The target is a DUF736 domain-containing protein from Hyphomonadaceae.

Target sequence: MANALGYVSETKTGFEGALAMMNLSAAIRIEKNADKAEEAQPDYRIFAGETATEIGGGWMRKAKSSGREYVSLTLADPQIGPRRIYANLAPVKGKKGRHVILWNPKD

Starting binder: SKREEFERAVRELARELGWSERTVRRMLTMGVAYMGGEGVKELMRLSDRELAEFARNLGVSERTIRRFHRALKRYLRRKMQ

Every structure here, and every gain, loss or tie, is a computational estimate rather than a measurement.

## Variant 1

Carrying Ala33→Ile, the complex appeared far less stable than the parent (the best design so far, here the starting one). Ala33, in the binder's helix 2, had rested against Tyr7 on a target strand, and with isoleucine no reliable binding mode emerged. A branched side chain probably needed more room than the ring allowed.

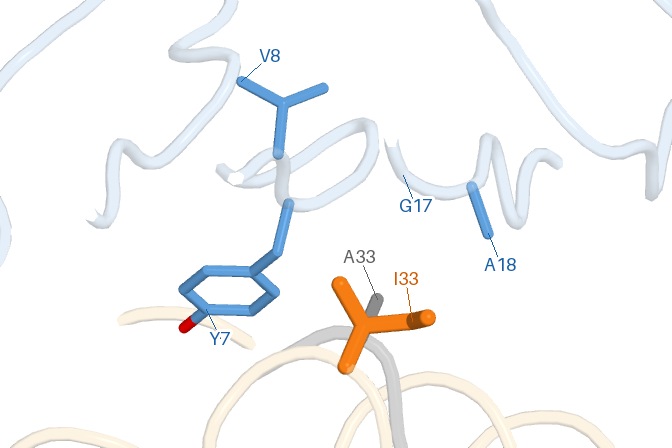
Ala33→Ile near target Tyr7 and Ala18, with the old side chain gray, the new one orange and target residues blue. Only one of the repeated predictions is pictured each time, with dashes for its possible hydrogen bonds; the text follows the consensus of the predictions, so the two can differ.

## Variant 2

After Arg22→Ile/Tyr34→Glu, the binder was predicted to bind much more loosely, and it could not be placed with confidence. Both swaps were in helix 2. Arg22 had only grazed target Met22, whereas Tyr34 had lain against target Tyr7, Val92 and Lys95, with a backbone hydrogen bond to Arg98. Trading that ring for a charge seemed the likelier culprit, though the swaps were not separated.

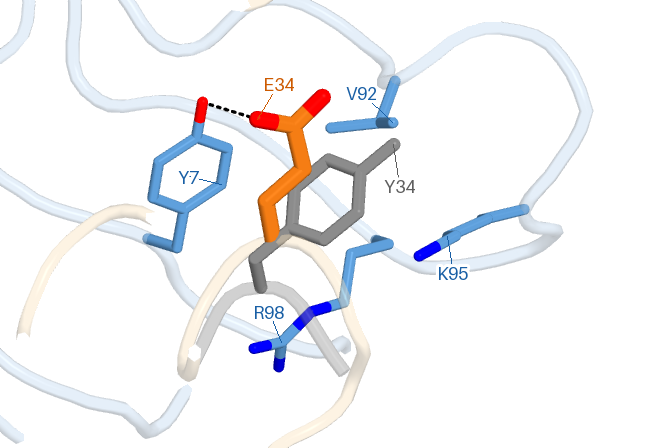
Tyr34→Glu with target Tyr7, Val92, Lys95 and Arg98.

## Variant 3

For Arg25→Tyr/Leu58→Gln, binding was expected to fall. Tyr25 in helix 2 touched target Ser25 as arginine had, and Gln58 in helix 4 brushed target Ala4 and Tyr7 as well as Ala2. Elsewhere, binder Arg3 lost its salt bridge to target Glu50, and binder Arg26 lost both its hydrogen bond to the target's Ala20 backbone and its contact with Met22. Those losses may explain the drop, but neither swap could be singled out.

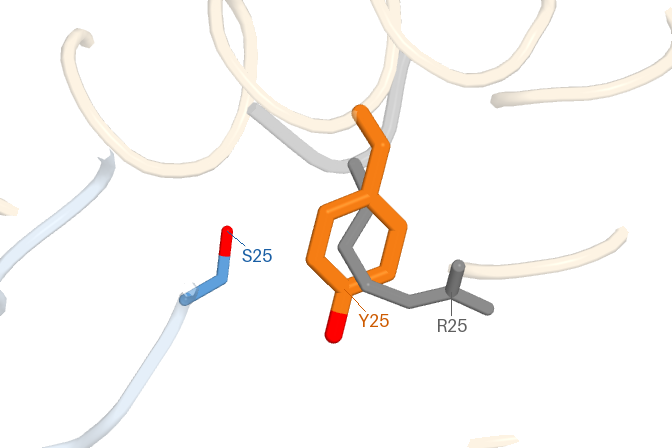
Arg25→Tyr beside target Ser25.

## Variant 4

Glu38→Lys was a probable wash in the predictions, so the parent stayed. Neither side chain made a lasting target contact from this binder loop, which is presumably why reversing the charge mattered so little.

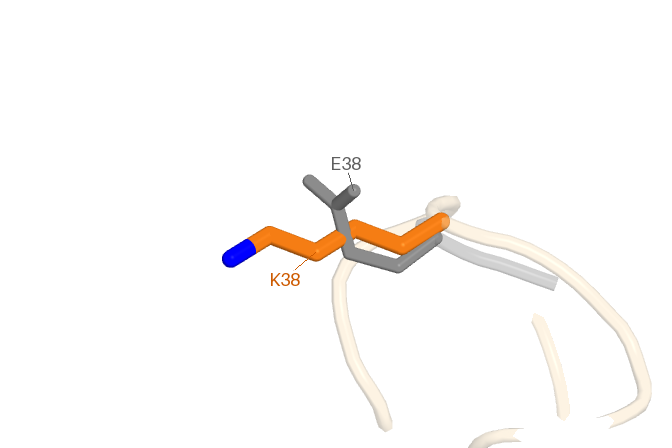
Glu38→Lys, with no target residue close enough to be drawn.

## Variant 5

Following Glu38→Lys/Asn57→His, the complex was computed to be more stable, and this became the parent. Lys38 still made no lasting contact and had been neutral alone, which pointed to His57 in helix 4.

Histidine kept asparagine's hydrogen bonds, one between backbones with target Ala4 and one to Tyr7, but shifted its packing from Ala4 to Tyr7 and Val100. A polar ring can hydrogen-bond while offering a flat face to greasy neighbours, which plausibly suited this spot. Binder Arg26 and Glu53 also gained hydrogen bonds to the target backbone at Ala4 and Lys93, respectively, and binder Glu50 settled against its salt-bridge partner, target Lys95. Arg26 lost touch with target Met22.

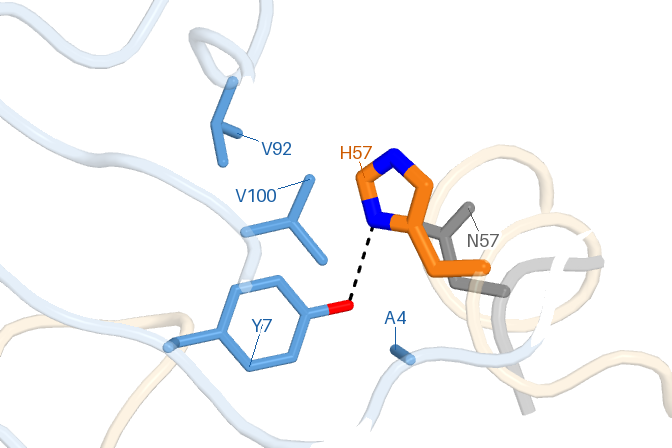
Asn57→His among target Ala4, Tyr7, Val92 and Val100.

## Variant 6

Carrying Ala33→Glu, the modelled complex looked far less stable than the parent, with no trustworthy docking. Where alanine had set just a methyl group against target Tyr7, glutamate brought length and charge. Since isoleucine had also fared badly, size was the simplest shared explanation.

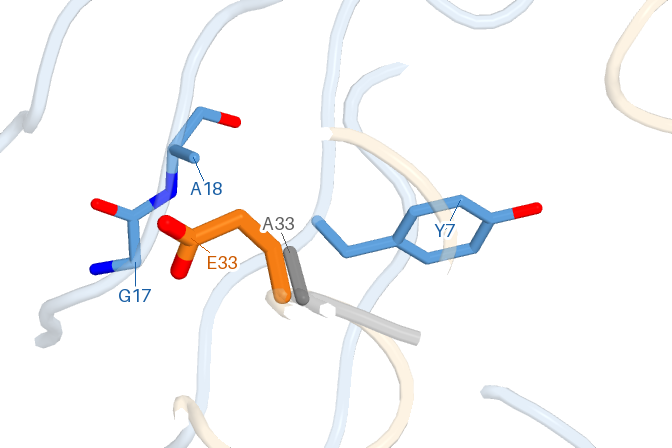
Ala33→Glu laid onto the earlier design's pose, near target Tyr7, Gly17 and Ala18.

## Variant 7

After Ala33→Ile/Glu50→Ile, predicted binding was much looser, and the binder's position became uncertain. Isoleucine at 50, in helix 4, could not reproduce glutamate's salt bridge to target Lys95. However, Ile33 alone had been enough to upset the starting design, so this said little about the bridge's worth.

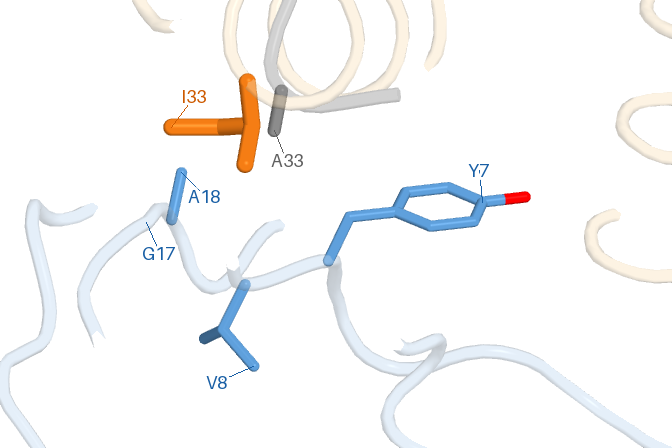
Ala33→Ile laid onto the earlier design's pose, near target Tyr7, Val8, Gly17 and Ala18.

## Variant 8

For Met30→Phe/Ala33→Met, binding was expected to fall sharply, and no convincing complex formed. Met30 in helix 2 had stretched across target Ala4, Leu5, Gly6, Tyr7 and Ala20, with Ala33 a turn away against Tyr7. Both swaps added bulk and may have held the helix off the target's strands. Their shares were unknown, though the result fitted the earlier swaps at 33.

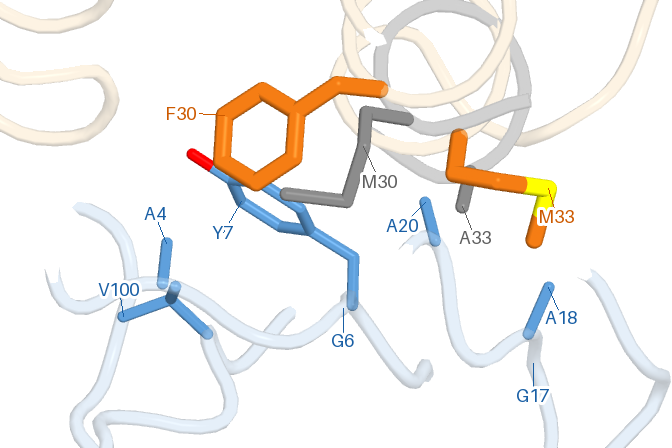
Met30→Phe/Ala33→Met with target residues including Gly6, Tyr7, Ala18 and Ala20.

## Variant 9

Met30→Leu was a probable improvement in predicted binding and was carried into the new parent. Leucine kept target Gly6, Tyr7 and Ala20 but no longer reached Ala4 or Leu5, so wider contact was not the reason. Glycine and alanine leave a shallow, nonpolar patch on a sheet, and a compact, less flexible side chain may have settled there more easily.

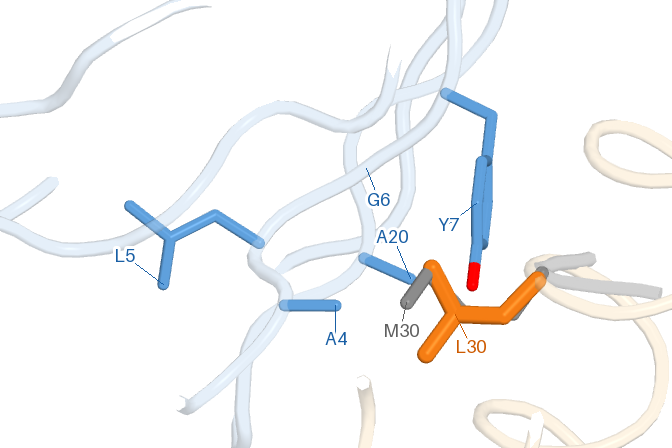
Met30→Leu with target Ala4, Leu5, Gly6, Tyr7 and Ala20.

## Variant 10

Following Glu53→Trp, the complex was computed to be far less stable and lacked a dependable arrangement. Glu53 in helix 4 had hydrogen-bonded to the backbone of Lys93, in a target loop. Tryptophan gave up that carboxylate and introduced a large, rigid ring system, which may not have fitted beside the loop.

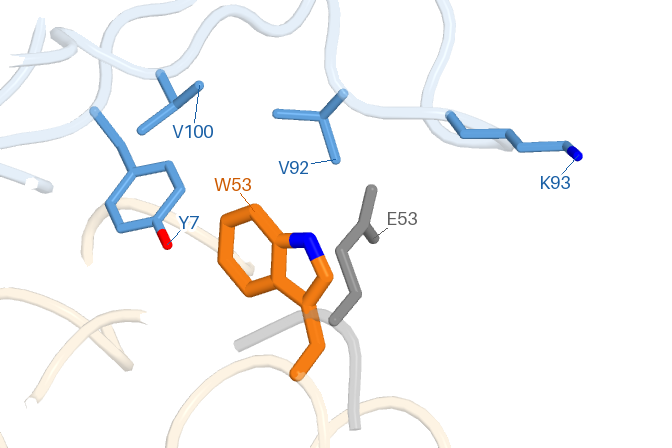
Glu53→Trp near target Tyr7, Val92, Lys93 and Val100.

## Variant 11

Carrying Gly59→Tyr, the predicted complex appeared less stable than the parent. Gly59, in the binder loop after helix 4, had only skimmed target Ala2, while tyrosine leaned on Met1. Contact with a chain end may be worth little, and glycine can adopt turn geometries that strain other residues.

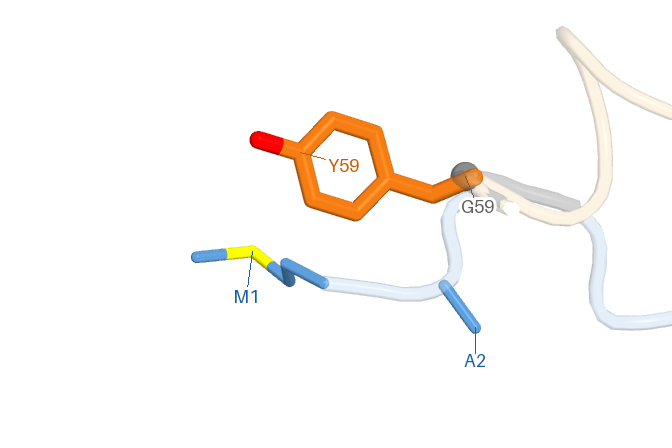
Gly59→Tyr beside target Met1 and Ala2.

## Variant 12

After Arg56→Leu, the binder was predicted to bind more loosely. This helix 4 position exchanged a faint contact with target Ala2 for an equally faint one with Met1, and binder Glu53 came to rest against target Lys93. These small changes did not explain the decline.

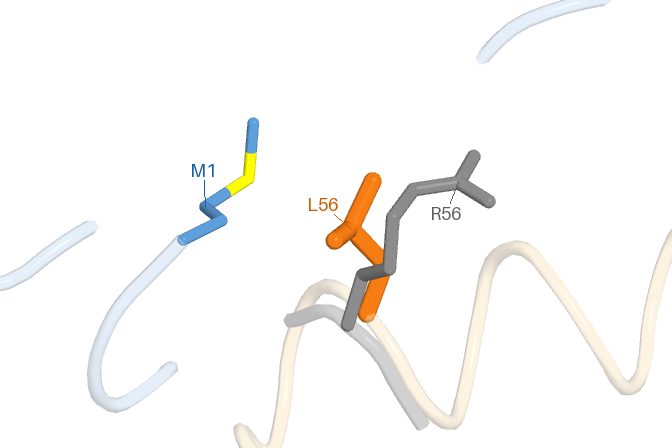
Arg56→Leu near target Met1.

## Variant 13

For Arg56→Val/Gly59→Tyr, binding was expected to drop steeply, and the binder found no well-defined seat. Both original residues had merely brushed target Ala2. Tyr59 had already been unfavorable alone, and valine, a poor helix former, may have further unsettled the end of helix 4.

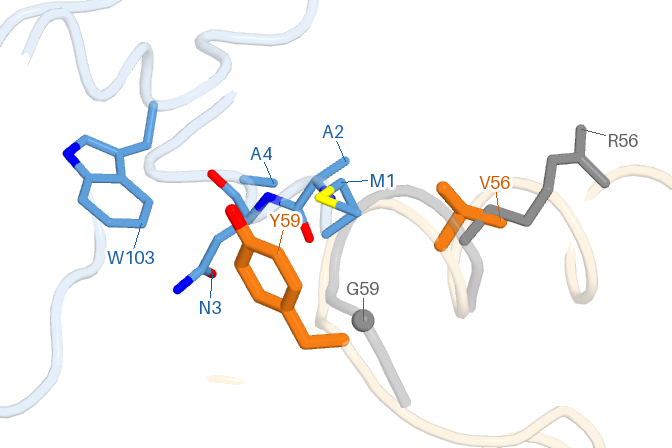
Arg56→Val/Gly59→Tyr laid onto the earlier design's pose, near target Met1, Ala2, Asn3, Ala4 and Trp103.

## Variant 14

Tyr34→Ile was a probable severe impairment, with no credible placement in the prediction. This time the swap at 34 stood alone, and it showed that a greasy side chain was not enough. Isoleucine probably lacked the reach and flat face that had let tyrosine span target Tyr7, Val92 and Lys95.

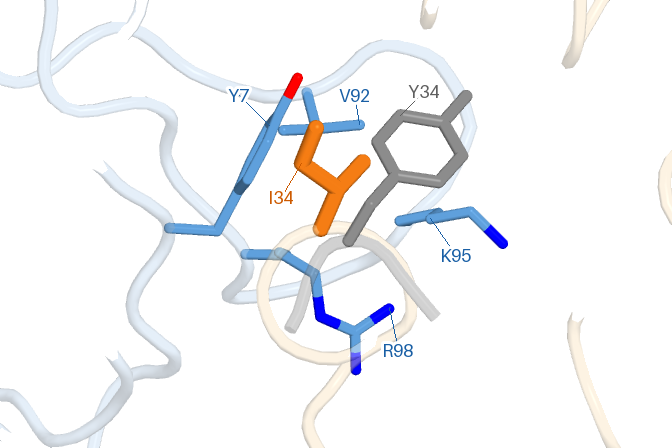
Tyr34→Ile laid onto the earlier design's pose, with target Tyr7, Val92, Lys95 and Arg98.

## Variant 15

Following Glu53→Ile, the complex was computed to be more stable, and it became the parent. Isoleucine gave up the hydrogen bond to the target's Lys93 backbone and only grazed that residue, while binder His57 gained contact with target Val92. The benefit may therefore have been indirect, through better seating of the histidine. Since the hydrogen bond proved dispensable, bulk became the likelier explanation for tryptophan's result here.

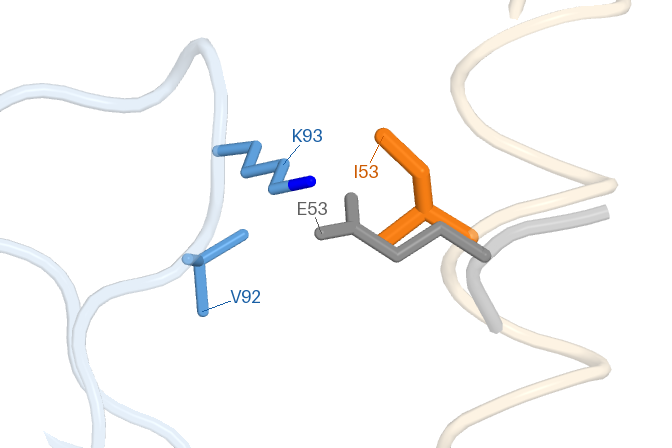
Glu53→Ile beside target Val92 and Lys93.

## Variant 16

Carrying Arg26→Leu, the modelled complex looked less stable than the parent. From helix 2, arginine had lain against target Ala20 and hydrogen-bonded to the backbone at both Ala4 and Ala20. Leucine touched Ala20 and Met21, but its side chain could donate no hydrogen bonds. Exposed backbone carbonyls suit a long donor, and the added nonpolar contact apparently did not compensate.

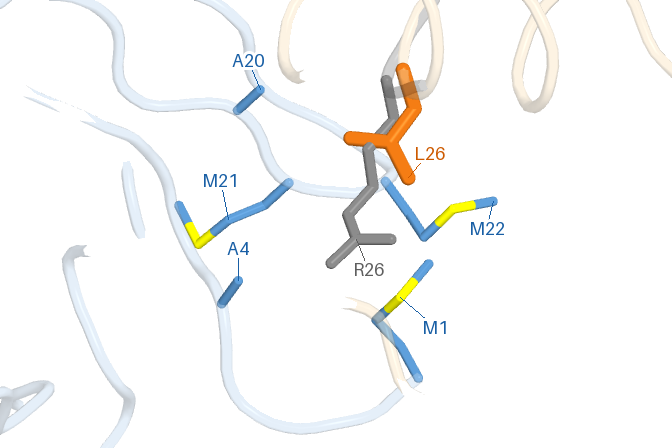
Arg26→Leu with target Met1, Ala4, Ala20, Met21 and Met22.

## Variant 17

After Gly37→Val, predicted binding was far looser, and the docking was no longer reliable. Gly37 had made no persistent target contact, so lost contacts could not account for this. Valine may have distorted the binder loop just beyond Tyr34, or crowded the nearby target.

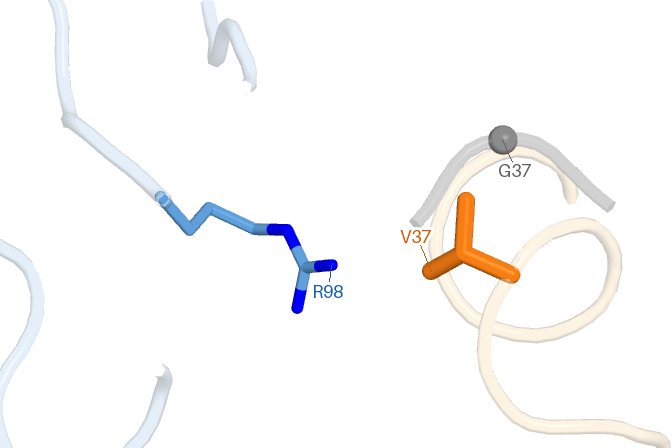
Gly37→Val laid onto the earlier design's pose, near target Arg98.

## Variant 18

For Leu30→Met/Leu58→Phe, binding was expected to fall sharply. Met30 regained target Ala4 while keeping Gly6, Tyr7 and Ala20. Phe58 skimmed only target Ala2, whereas leucine had also brushed Asn3, Ala4 and Tyr7.

Elsewhere, the binder lost Arg26's hydrogen bond to target Ala4, along with the packing of Arg22 against target Met22 and of Glu50 against target Lys95. It gained a salt bridge from Arg3 to target Glu50, plus contacts from Arg26 to target Met22 and from His57 to target Ala4. Undoing the favorable Leu30 probably cost something, and the ring at 58 may have shifted the fit, but that swap was never tested alone. The parent stayed.

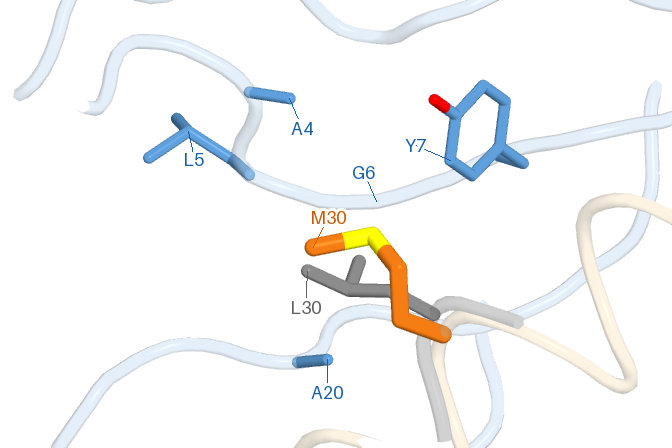
Leu30→Met with target Ala4, Leu5, Gly6, Tyr7 and Ala20.

## What the predictions favor

The best design was variant 15, carrying Met30→Leu/Glu38→Lys/Glu53→Ile/Asn57→His. It was predicted to bind far better than the start, with a confidently modelled interface.

Final binder: SKREEFERAVRELARELGWSERTVRRMLTLGVAYMGGKGVKELMRLSDRELAIFARHLGVSERTIRRFHRALKRYLRRKMQ

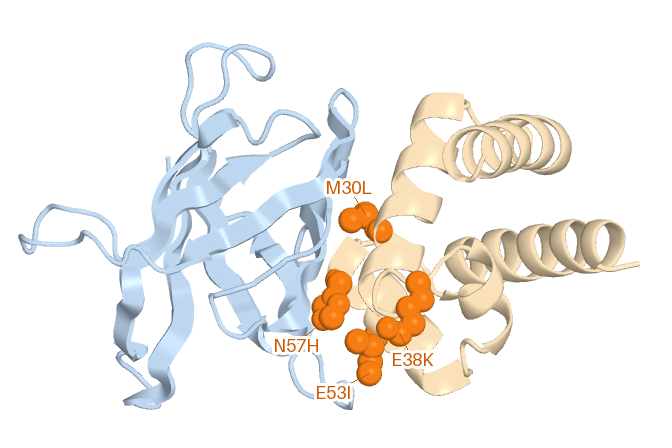
The whole final complex, with the target pale blue, the binder pale orange and the side chains that differ from the start as orange spheres.

The predictions favored a close fit around target Tyr7, which met binder residues 30, 33 and 34 from helix 2 and 54 and 57 from helix 4. The preferred set was a compact leucine at 30, a tiny alanine at 33, a broad tyrosine at 34 and a histidine at 57 that both hydrogen-bonded and lay against target Val92 and Val100. Binder Phe54 and Thr29, the latter against target Ala20, were never varied.

Around that centre, binder position 26 favored a long donor for the target backbone, and 53 favored isoleucine over glutamate or tryptophan. Binder Arg22 hydrogen-bonded to the backbone of target Met22, and binder Glu50 paired with target Lys95, though neither was tested alone. Position 38 accepted either charge.

The predictions argued against enlarging the binder's Ala33, removing the ring at 34, replacing Gly37 or Gly59 with bulky residues, and making Arg26 or Arg56 greasy. Side chains that suited their local space generally fared better than those that simply added hydrophobic surface.